# Refining a minibinder against a putative Pyrobaculum iron-sulfur protein

The target was a putative iron-sulfur protein from Pyrobaculum, or possibly one domain of it.

Target sequence: MYRVEVLWHRCRGCPHCEEATPLFKVVETSQGPKAVVRGAKAAVVGSEELYEVLKAQNRCPSGGIVIKPLRPWIIEP

Starting binder sequence: SNFSPEQQRRIAAAMASLDDMSEEDLKKLLKRLVENGLLSESVVDRMISRLGTREELADAILYVIAESGSEAMIDIVLDFYREIQNQ

Structure prediction before any mutation:
């Protein structure tokens, strides 16, 4: 599992992420157009969705999409 | 990974709430989850002993919520966050 976040201070509202995958949309906000992932600034995605998120991240010109693994080993006996 | 749009929205709200909690509040939340029978003391003890930062602790709680799909855990996170905002 992965934590995916859109950094709105870097996001310029470009269409590239929503063109790469339906996981992202560009929406109007009080700060102008901003990307969301699954309707929010952040989401949890599985391994099956990672490729789609990487496509969007690669297309983002401002580095506005960050991905962090959520590791189970931290809580394992 | 088979979360409904409603579950995805609730997980996102829980994530935002966890991100706004202090390390102290995250530890109190973990105690609340144990009191409600949703985590064992041994799991919480491992989280606290192995995790050195606020971010790591918040991420571990998020992992448990997302792995279990527990609506009860989400409810407690959201309710606890409202409590600390109203202090």
């Amino acid at each position: 599992m992965y934590r995916v976040e859109v950094l709105w201070h870097r996001c310029r509202g470009c269409p590239h992420c929503e063109e790469a995958t339906p996981l992202f949309k560009v929406v109007e906000t009080s700060q102008g157009p901003k990307a969301v992932v699954r309707g929010a600034k952040a989401a949890v995605v599985g391994s099956e969705e990672l490729y789609e998120v990487l496509k969007a991240q690669n297309r983002c010109p401002s580095g506005g999409i960050v991905i962090k693994p959520l590791r189970p080993w931290i809580i394992e006996p | 990974s088979n979360f409904s749009p409603e579950q995805q929205r609730r997980i996102a709200a829980a994530m935002a709430s966890l991100d706004d909690m202090s390390e102290e509040d995250l530890k109190k939340l973990l105690k609340r989850l144990v009191e409600n029978g949703l985590l064992s003391e041994s799991v919480v003890d491992r989280m606290i002993s192995r995790l050195g930062t606020r971010e790591e602790l918040a991420d571990a709680i998020l992992y448990v919520i997302a792995e279990s799909g527990s609506e009860a855990m989400i409810d407690i996170v959201l309710d606890f966050y409202r409590e600390i905002q109203n202090q």

Every structure and every effect on binding described here was computed, so each is a plausible prediction and none is a measurement.

## Helices 1 and 4 against the target's strands

Round 1 combined Q8M, A60S and L62Q in the starting binder, and the variant was far less likely to bind, by the model. In the parent, the best design so far, Leu62 on helix 4 lay against target Val44 and Leu70, Gln8 on helix 1 met target Arg38, and Ala60 grazed target Ile75. The variant could not be placed reliably on the target. A polar glutamine beside two hydrophobic side chains was a plausible cause, although the three mutations were not tested separately.

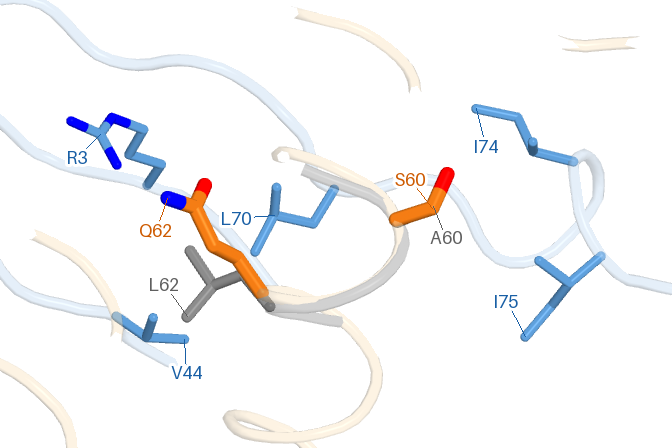
L62Q and A60S on the parent's pose, with old side chains gray, new ones orange, and target Arg3, Val44, Leu70, Ile74 and Ile75 blue. Only one of the repeated predictions is pictured each time, with dashes for its possible hydrogen bonds; the description keeps to bonds found in a majority of the models.

In round 2, M15I was computed to be favorable. Met15 on helix 1 had touched target Arg3, Ala42 and Ala43, whereas isoleucine kept only the two alanines. Elsewhere, binder Leu62 now reached target Arg3 and binder Glu67 reached target Met1. The shorter, less flexible side chain may have suited the small alanines and let helix 4 settle closer. This variant became the parent.

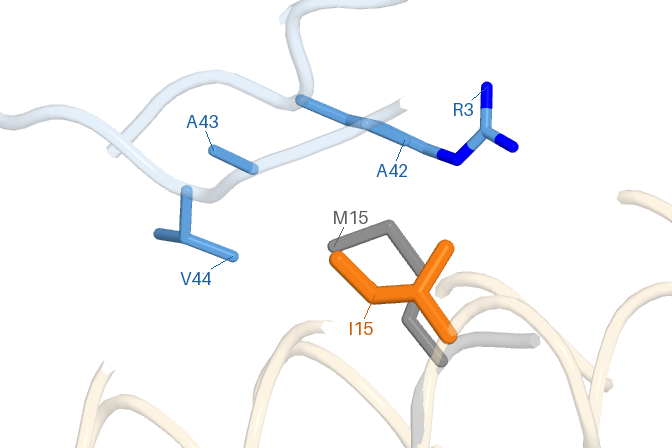
M15I beside target Arg3, Ala42, Ala43 and Val44.

D19K, in round 3, was computed to be strongly unfavorable. Asp19 on helix 1 had formed a salt bridge with target Arg3, and with lysine no dependable complex emerged. Reversing the charge probably turned an attraction into a repulsion.

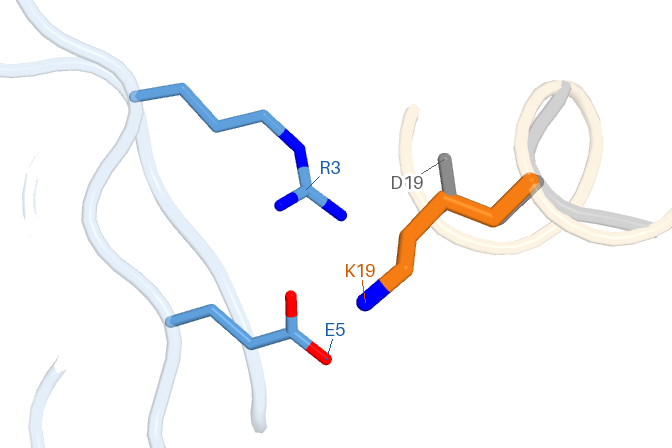
D19K on the parent's pose, near target Arg3 and Glu5.

Round 4 introduced E67D, which left the design about as likely to bind, by the model. Glu67 on helix 4 had rested against target Met1, which the shorter aspartate only brushed. That contact apparently contributed little, and the parent kept its glutamate.

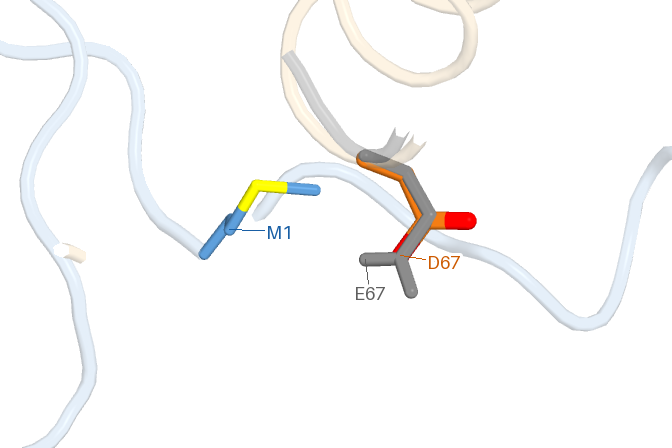
E67D next to target Met1.

Round 5 brought together S1H, R50Y, D59W and E67F, a set computed to be highly unfavorable. In the parent, the backbone of Ser1 hydrogen-bonded to target Glu48 and Glu49, and Arg50 on helix 3 bonded to the backbone of target Trp73, Ile74 and Glu76. On helix 4, Asp59 formed a salt bridge with target Lys68 and touched target Leu70, while Glu67 met target Met1. The variant had no credible bound arrangement. Replacing so many polar groups with bulky rings could have removed bonds and crowded the interface, but no single mutation could be blamed.

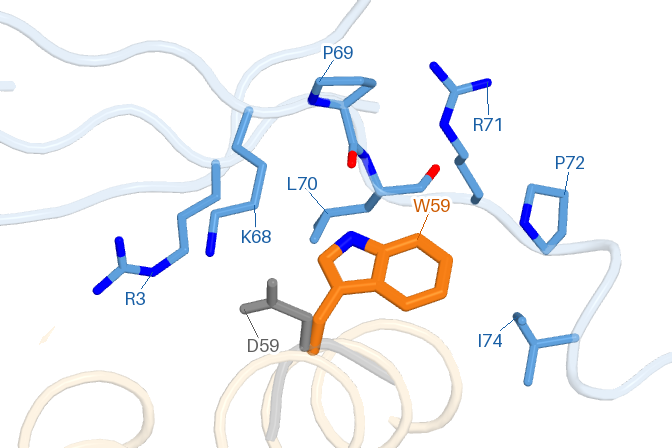
D59W on the parent's pose, with target residues including Lys68, Pro69 and Leu70.

With A66R in round 6, the binder became much less likely to bind, by the model. The methyl group of Ala66 on helix 4 had nestled against target Met1 and Val44, and the arginine variant found no convincing position. A long, charged side chain was probably a poor match for this close, hydrophobic contact.

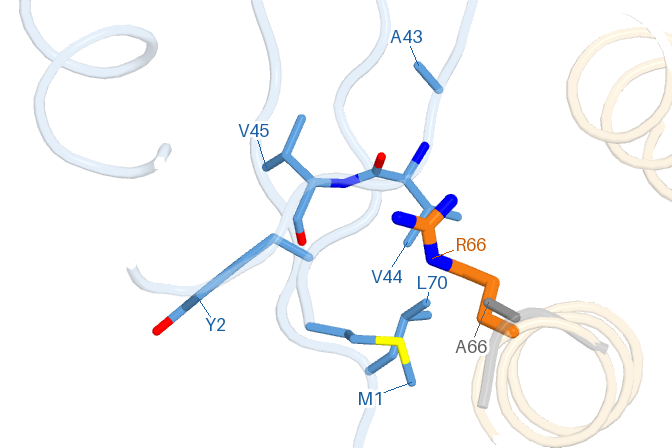
A66R on the parent's pose, among target residues including Met1, Val44 and Leu70.

## Helices 3 and 4 at the two ends of the target chain

Round 7 tested Y63I, which was computed to be unfavorable. Tyr63 on helix 4 had spanned target Met1, Leu70, Pro72 and Ile75. Isoleucine kept the first three but exchanged Ile75 for target Arg71. Binder Leu51 also picked up target Trp73, while binder Arg46 lost target Pro77. A branched aliphatic group seemed unable to replace the broad face of a ring.

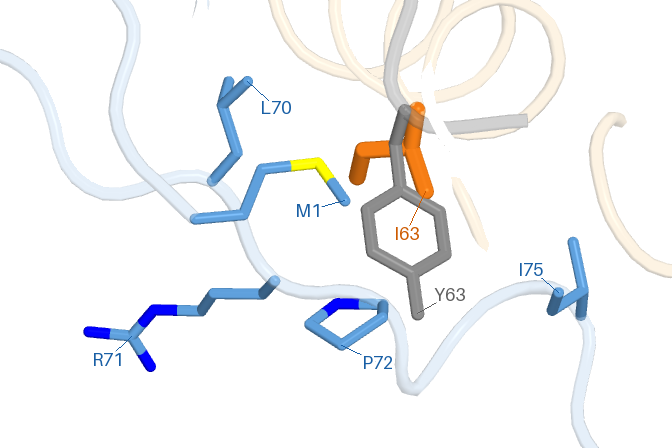
Y63I with target Met1, Leu70, Arg71, Pro72 and Ile75.

R46Y made the design less likely to bind, by the model, in round 8. Arg46 on helix 3 had hydrogen-bonded to the backbone of target Ile75 and lain along target Glu76 and Pro77. Tyrosine leaned on target Trp73 and Ile74 instead. Binder Met47 lost target Ile75, and binder Arg50 lost its bonds to the backbone of target Ile74 and Glu76. In this parent, Arg46 appeared to hold the target's C-terminal tail where its neighbors could also reach it.

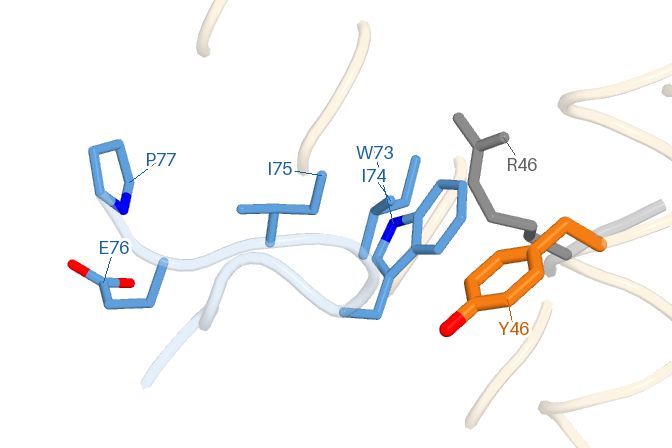
R46Y beside the target segment from Trp73 to Pro77.

In round 9, Y63F was computed to be roughly neutral. Phenylalanine covered target Met1, Leu70, Pro72 and Ile75, just as tyrosine had. Read together with Y63I, this suggested that the aromatic ring mattered and the hydroxyl was dispensable. Tyr63 stayed in the parent.

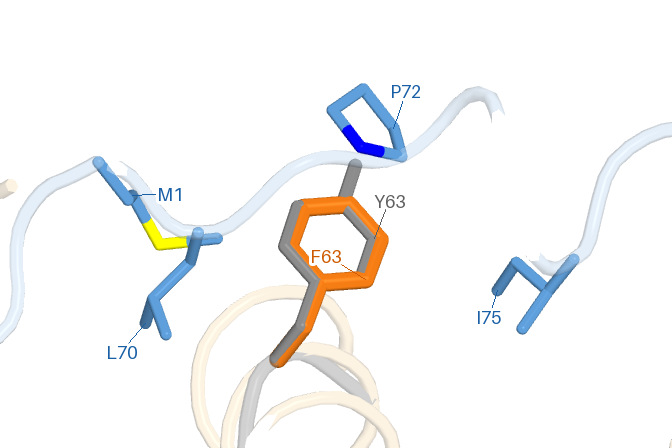
Y63F against target Met1, Leu70, Pro72 and Ile75.

The mutation in round 10, A66L, was computed to be unfavorable. Leucine still touched target Met1 and Val44, but binder Leu62, one helical turn away, lost target Arg3. The extra bulk may have propped helix 4 away from the surface. Both replacements for alanine thus pointed to limited room, with the hydrophobic one better tolerated than the charged one.

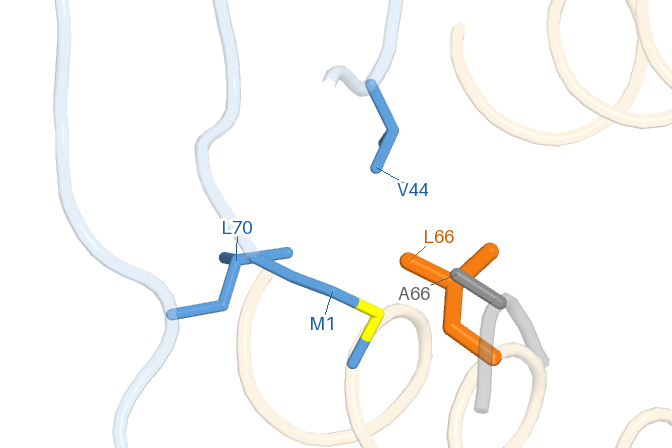
A66L facing target Met1, Val44 and Leu70.

Round 11 combined N36K, S42R and R50E, and the resulting binder was far more likely to bind, by the model. Position 36 on helix 2 had no lasting target contact before or after. On helix 3, Ser42 had also lacked one, but Arg42 formed a salt bridge with target Glu76. Glu50 gave up the former arginine's bonds to the tail backbone, pairing with target Arg71 and touching target Trp73.

The surrounding contacts changed too. Binder Met47, Leu51 and Ala60 gathered around target Trp73, while binder Arg46 released target Ile75, Glu76 and Pro77. The new charge pairs may have held the tail so that its tryptophan settled between helices 3 and 4, though their separate contributions were unknown. All three mutations passed into the new parent.

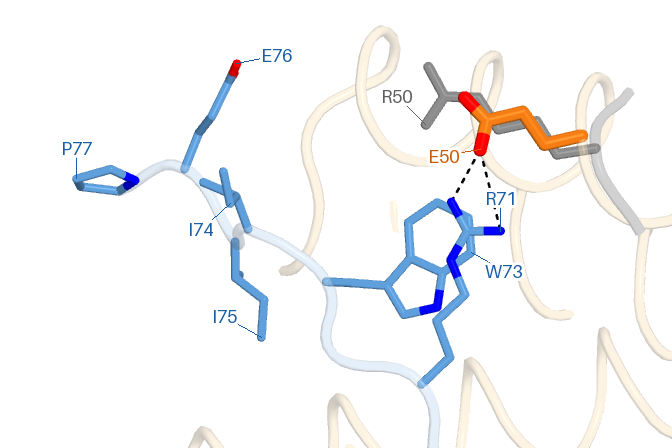
R50E with target Arg71 and the target segment from Trp73 to Pro77.

In round 12, S40D, R46Q, M47A and L62F together were computed to be strongly unfavorable. The parent's Arg46 and Met47 had both lain against target Trp73, its Leu62 met target Arg3, Val44 and Leu70, and its loop residue Ser40 skimmed target Glu76. No trustworthy complex was predicted for the variant. Lost cover for the tryptophan, crowding by phenylalanine and repulsion between acidic groups were all possible causes.

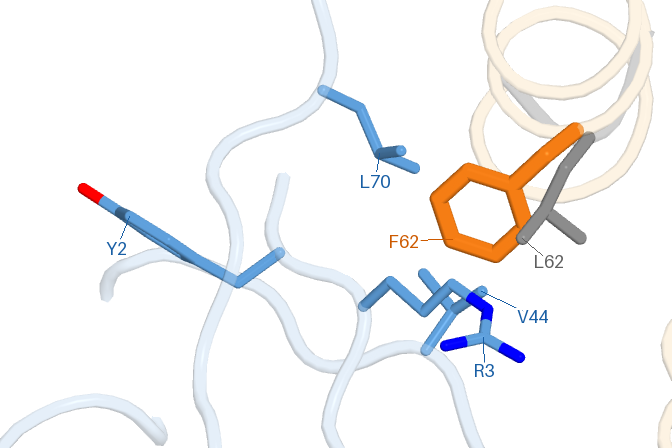
L62F on the parent's pose, near target Tyr2, Arg3, Val44 and Leu70.

Round 13 applied Q8E, R42S, V43I and E50R, leaving the design far less likely to bind, by the model. Glu8 added a salt bridge to the existing contact with target Arg38, while Ile43 lost valine's faint contact with target Ile74 and Glu76. Restoring Ser42 and Arg50 removed the bridges to target Glu76 and Arg71, and binder Met47, Ala60 and Tyr63 all lost target Trp73. Gains elsewhere, including binder Asp59 against target Lys68, did not compensate. This supported the importance of the charge pairs on the tail without separating them.

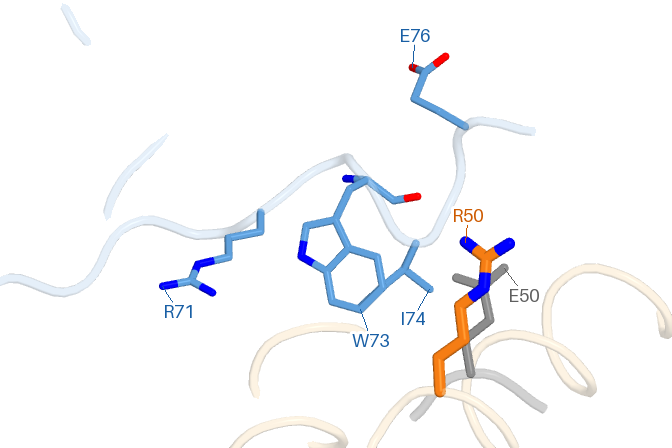
E50R beside target Arg71, Trp73, Ile74 and Glu76.

## The flanks of the interface and the surrounding scaffold

V43T alone, in round 14, was computed to be unfavorable. Val43 on helix 3 had lightly touched target Ile74 and Glu76, and threonine made similarly faint contact with these and target Ile75. The mutation exchanged a methyl for a hydroxyl that found no hydrogen-bond partner on the target, but the contacts did not clearly explain the result.

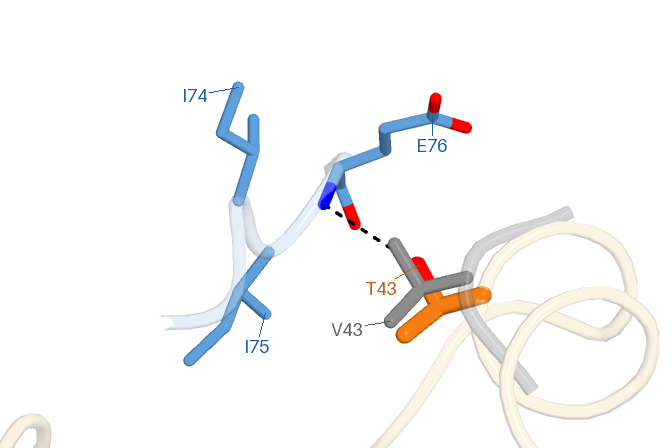
V43T near target Ile74, Ile75 and Glu76.

The round 15 variant carried F3Y, I15T, V43T and L78I and was much less likely to bind, by the model. Binder positions 3, in a loop, and 78, on helix 5, had no persistent target contact in either form. Thr43 again only skimmed the tail, although binder Ser40 gained a hydrogen bond to the backbone of target Glu76. Where Ile15 had sat against target Ala42 and Ala43, Thr15 scarcely reached target Arg3 and Ala42. Losing this hydrophobic contact plausibly added to the cost of V43T, though effects within the binder's fold remained possible.

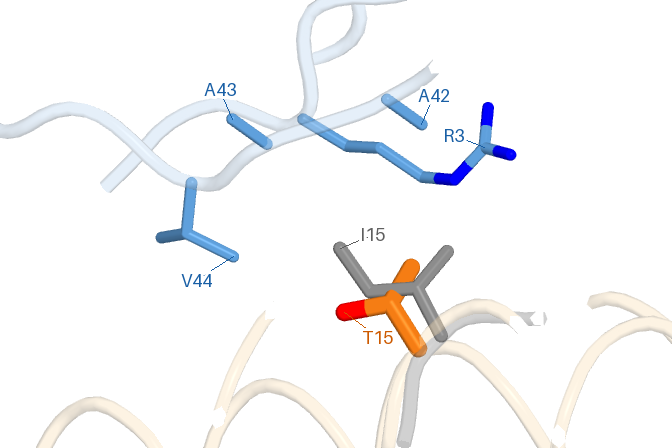
I15T opposite target Arg3, Ala42, Ala43 and Val44.

Round 16 tested E35A, which was computed to make little difference. Neither glutamate nor alanine at this helix 2 position steadily engaged the target, consistent with a tolerant site outside the interface. The parent was retained.

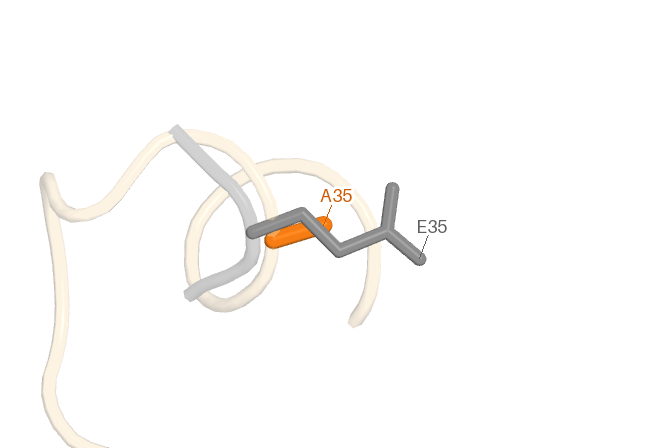
E35A, with no target residue near enough to be drawn.

In round 17, the combination of Q8E, V43T, G52T and I65V was computed to be favorable. Glu8 kept glutamine's contact with target Arg38 and added a salt bridge. Thr43, replacing a valine that had only grazed the tail, hydrogen-bonded to the backbone of target Ile74. Binder positions 52, in a loop, and 65, on helix 4, had no regular target contact before or after. Binder Ser1 gained a backbone hydrogen bond to target Glu49, binder Leu39 met target Ile75, and binder Asp59 met target Lys68, while binder Glu50 lost target Trp73.

V43T had been computed to be unfavorable alone, and Q8E had appeared in a rejected set. The mutations at 52 and 65 may have adjusted the scaffold so that the threonine hydroxyl found a partner, but the gain could be assigned only to the group. All four were carried forward.

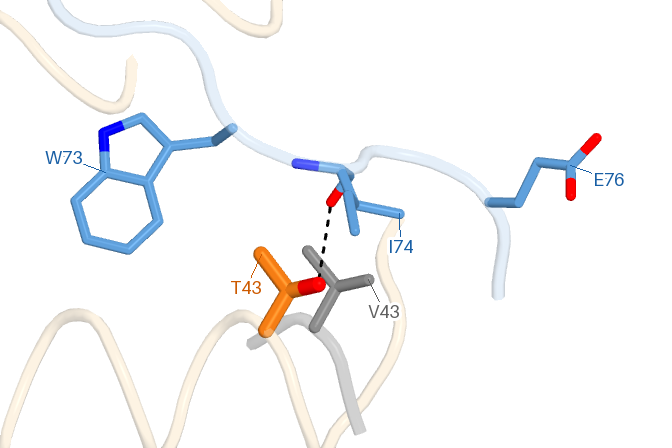
V43T with target Trp73, Ile74 and Glu76.

## The whole interface

The round 17 design was the best overall and, by the model, far more likely to bind than the starting binder. It carried Q8E, M15I, N36K, S42R, V43T, R50E, G52T and I65V, and its interface was predicted with confidence.

Final binder sequence: SNFSPEQERRIAAAIASLDDMSEEDLKKLLKRLVEKGLLSERTVDRMISELTTREELADAILYVVAESGSEAMIDIVLDFYREIQNQ

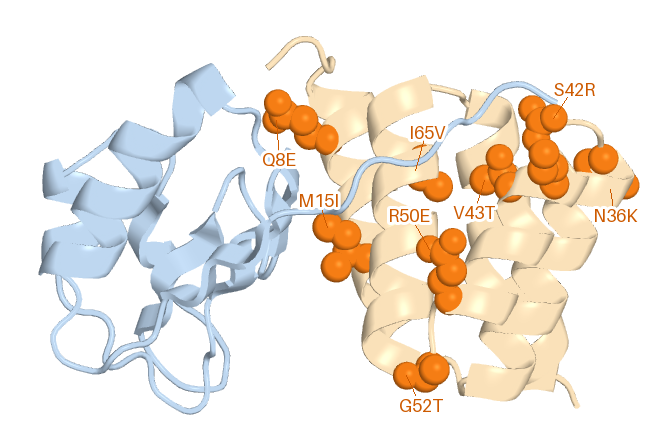
The final complex, with the target pale blue, the binder pale orange and the side chains that differ from the start as orange spheres.

The predictions favored a closely fitted hydrophobic center. This meant isoleucine at binder position 15 against target Ala42 and Ala43, an aromatic ring at 63 over target Met1, Leu70 and Pro72, and a small alanine at 66 against target Met1 and Val44. Leucine at 62, facing target Arg3, Val44 and Leu70, also appeared suitable, although it was replaced only alongside other mutations.

Around that center, they favored complementary charges, most clearly binder Asp19 opposite target Arg3. Evidence from combined mutations supported binder Arg42 opposite target Glu76 and binder Glu50 opposite target Arg71, and more tentatively binder Asp59 opposite target Lys68 and binder Glu8 opposite target Arg38. In the preferred arrangement of the tail, target Trp73 was surrounded by binder Arg46, Met47, Leu51, Ala60 and Tyr63, and target Ile75 by binder Leu39, Val64 and Glu67.

The predictions argued against a positive charge at binder position 19, bulk at 66 and loss of the ring at 63, and against tyrosine at 46 in the one parent where it was tried. Less directly, they disfavored polar residues at 15 or 62 and removal of the charge pairs on the tail. Threonine at 43 belonged to a favored design only when it could hydrogen-bond to the target's backbone.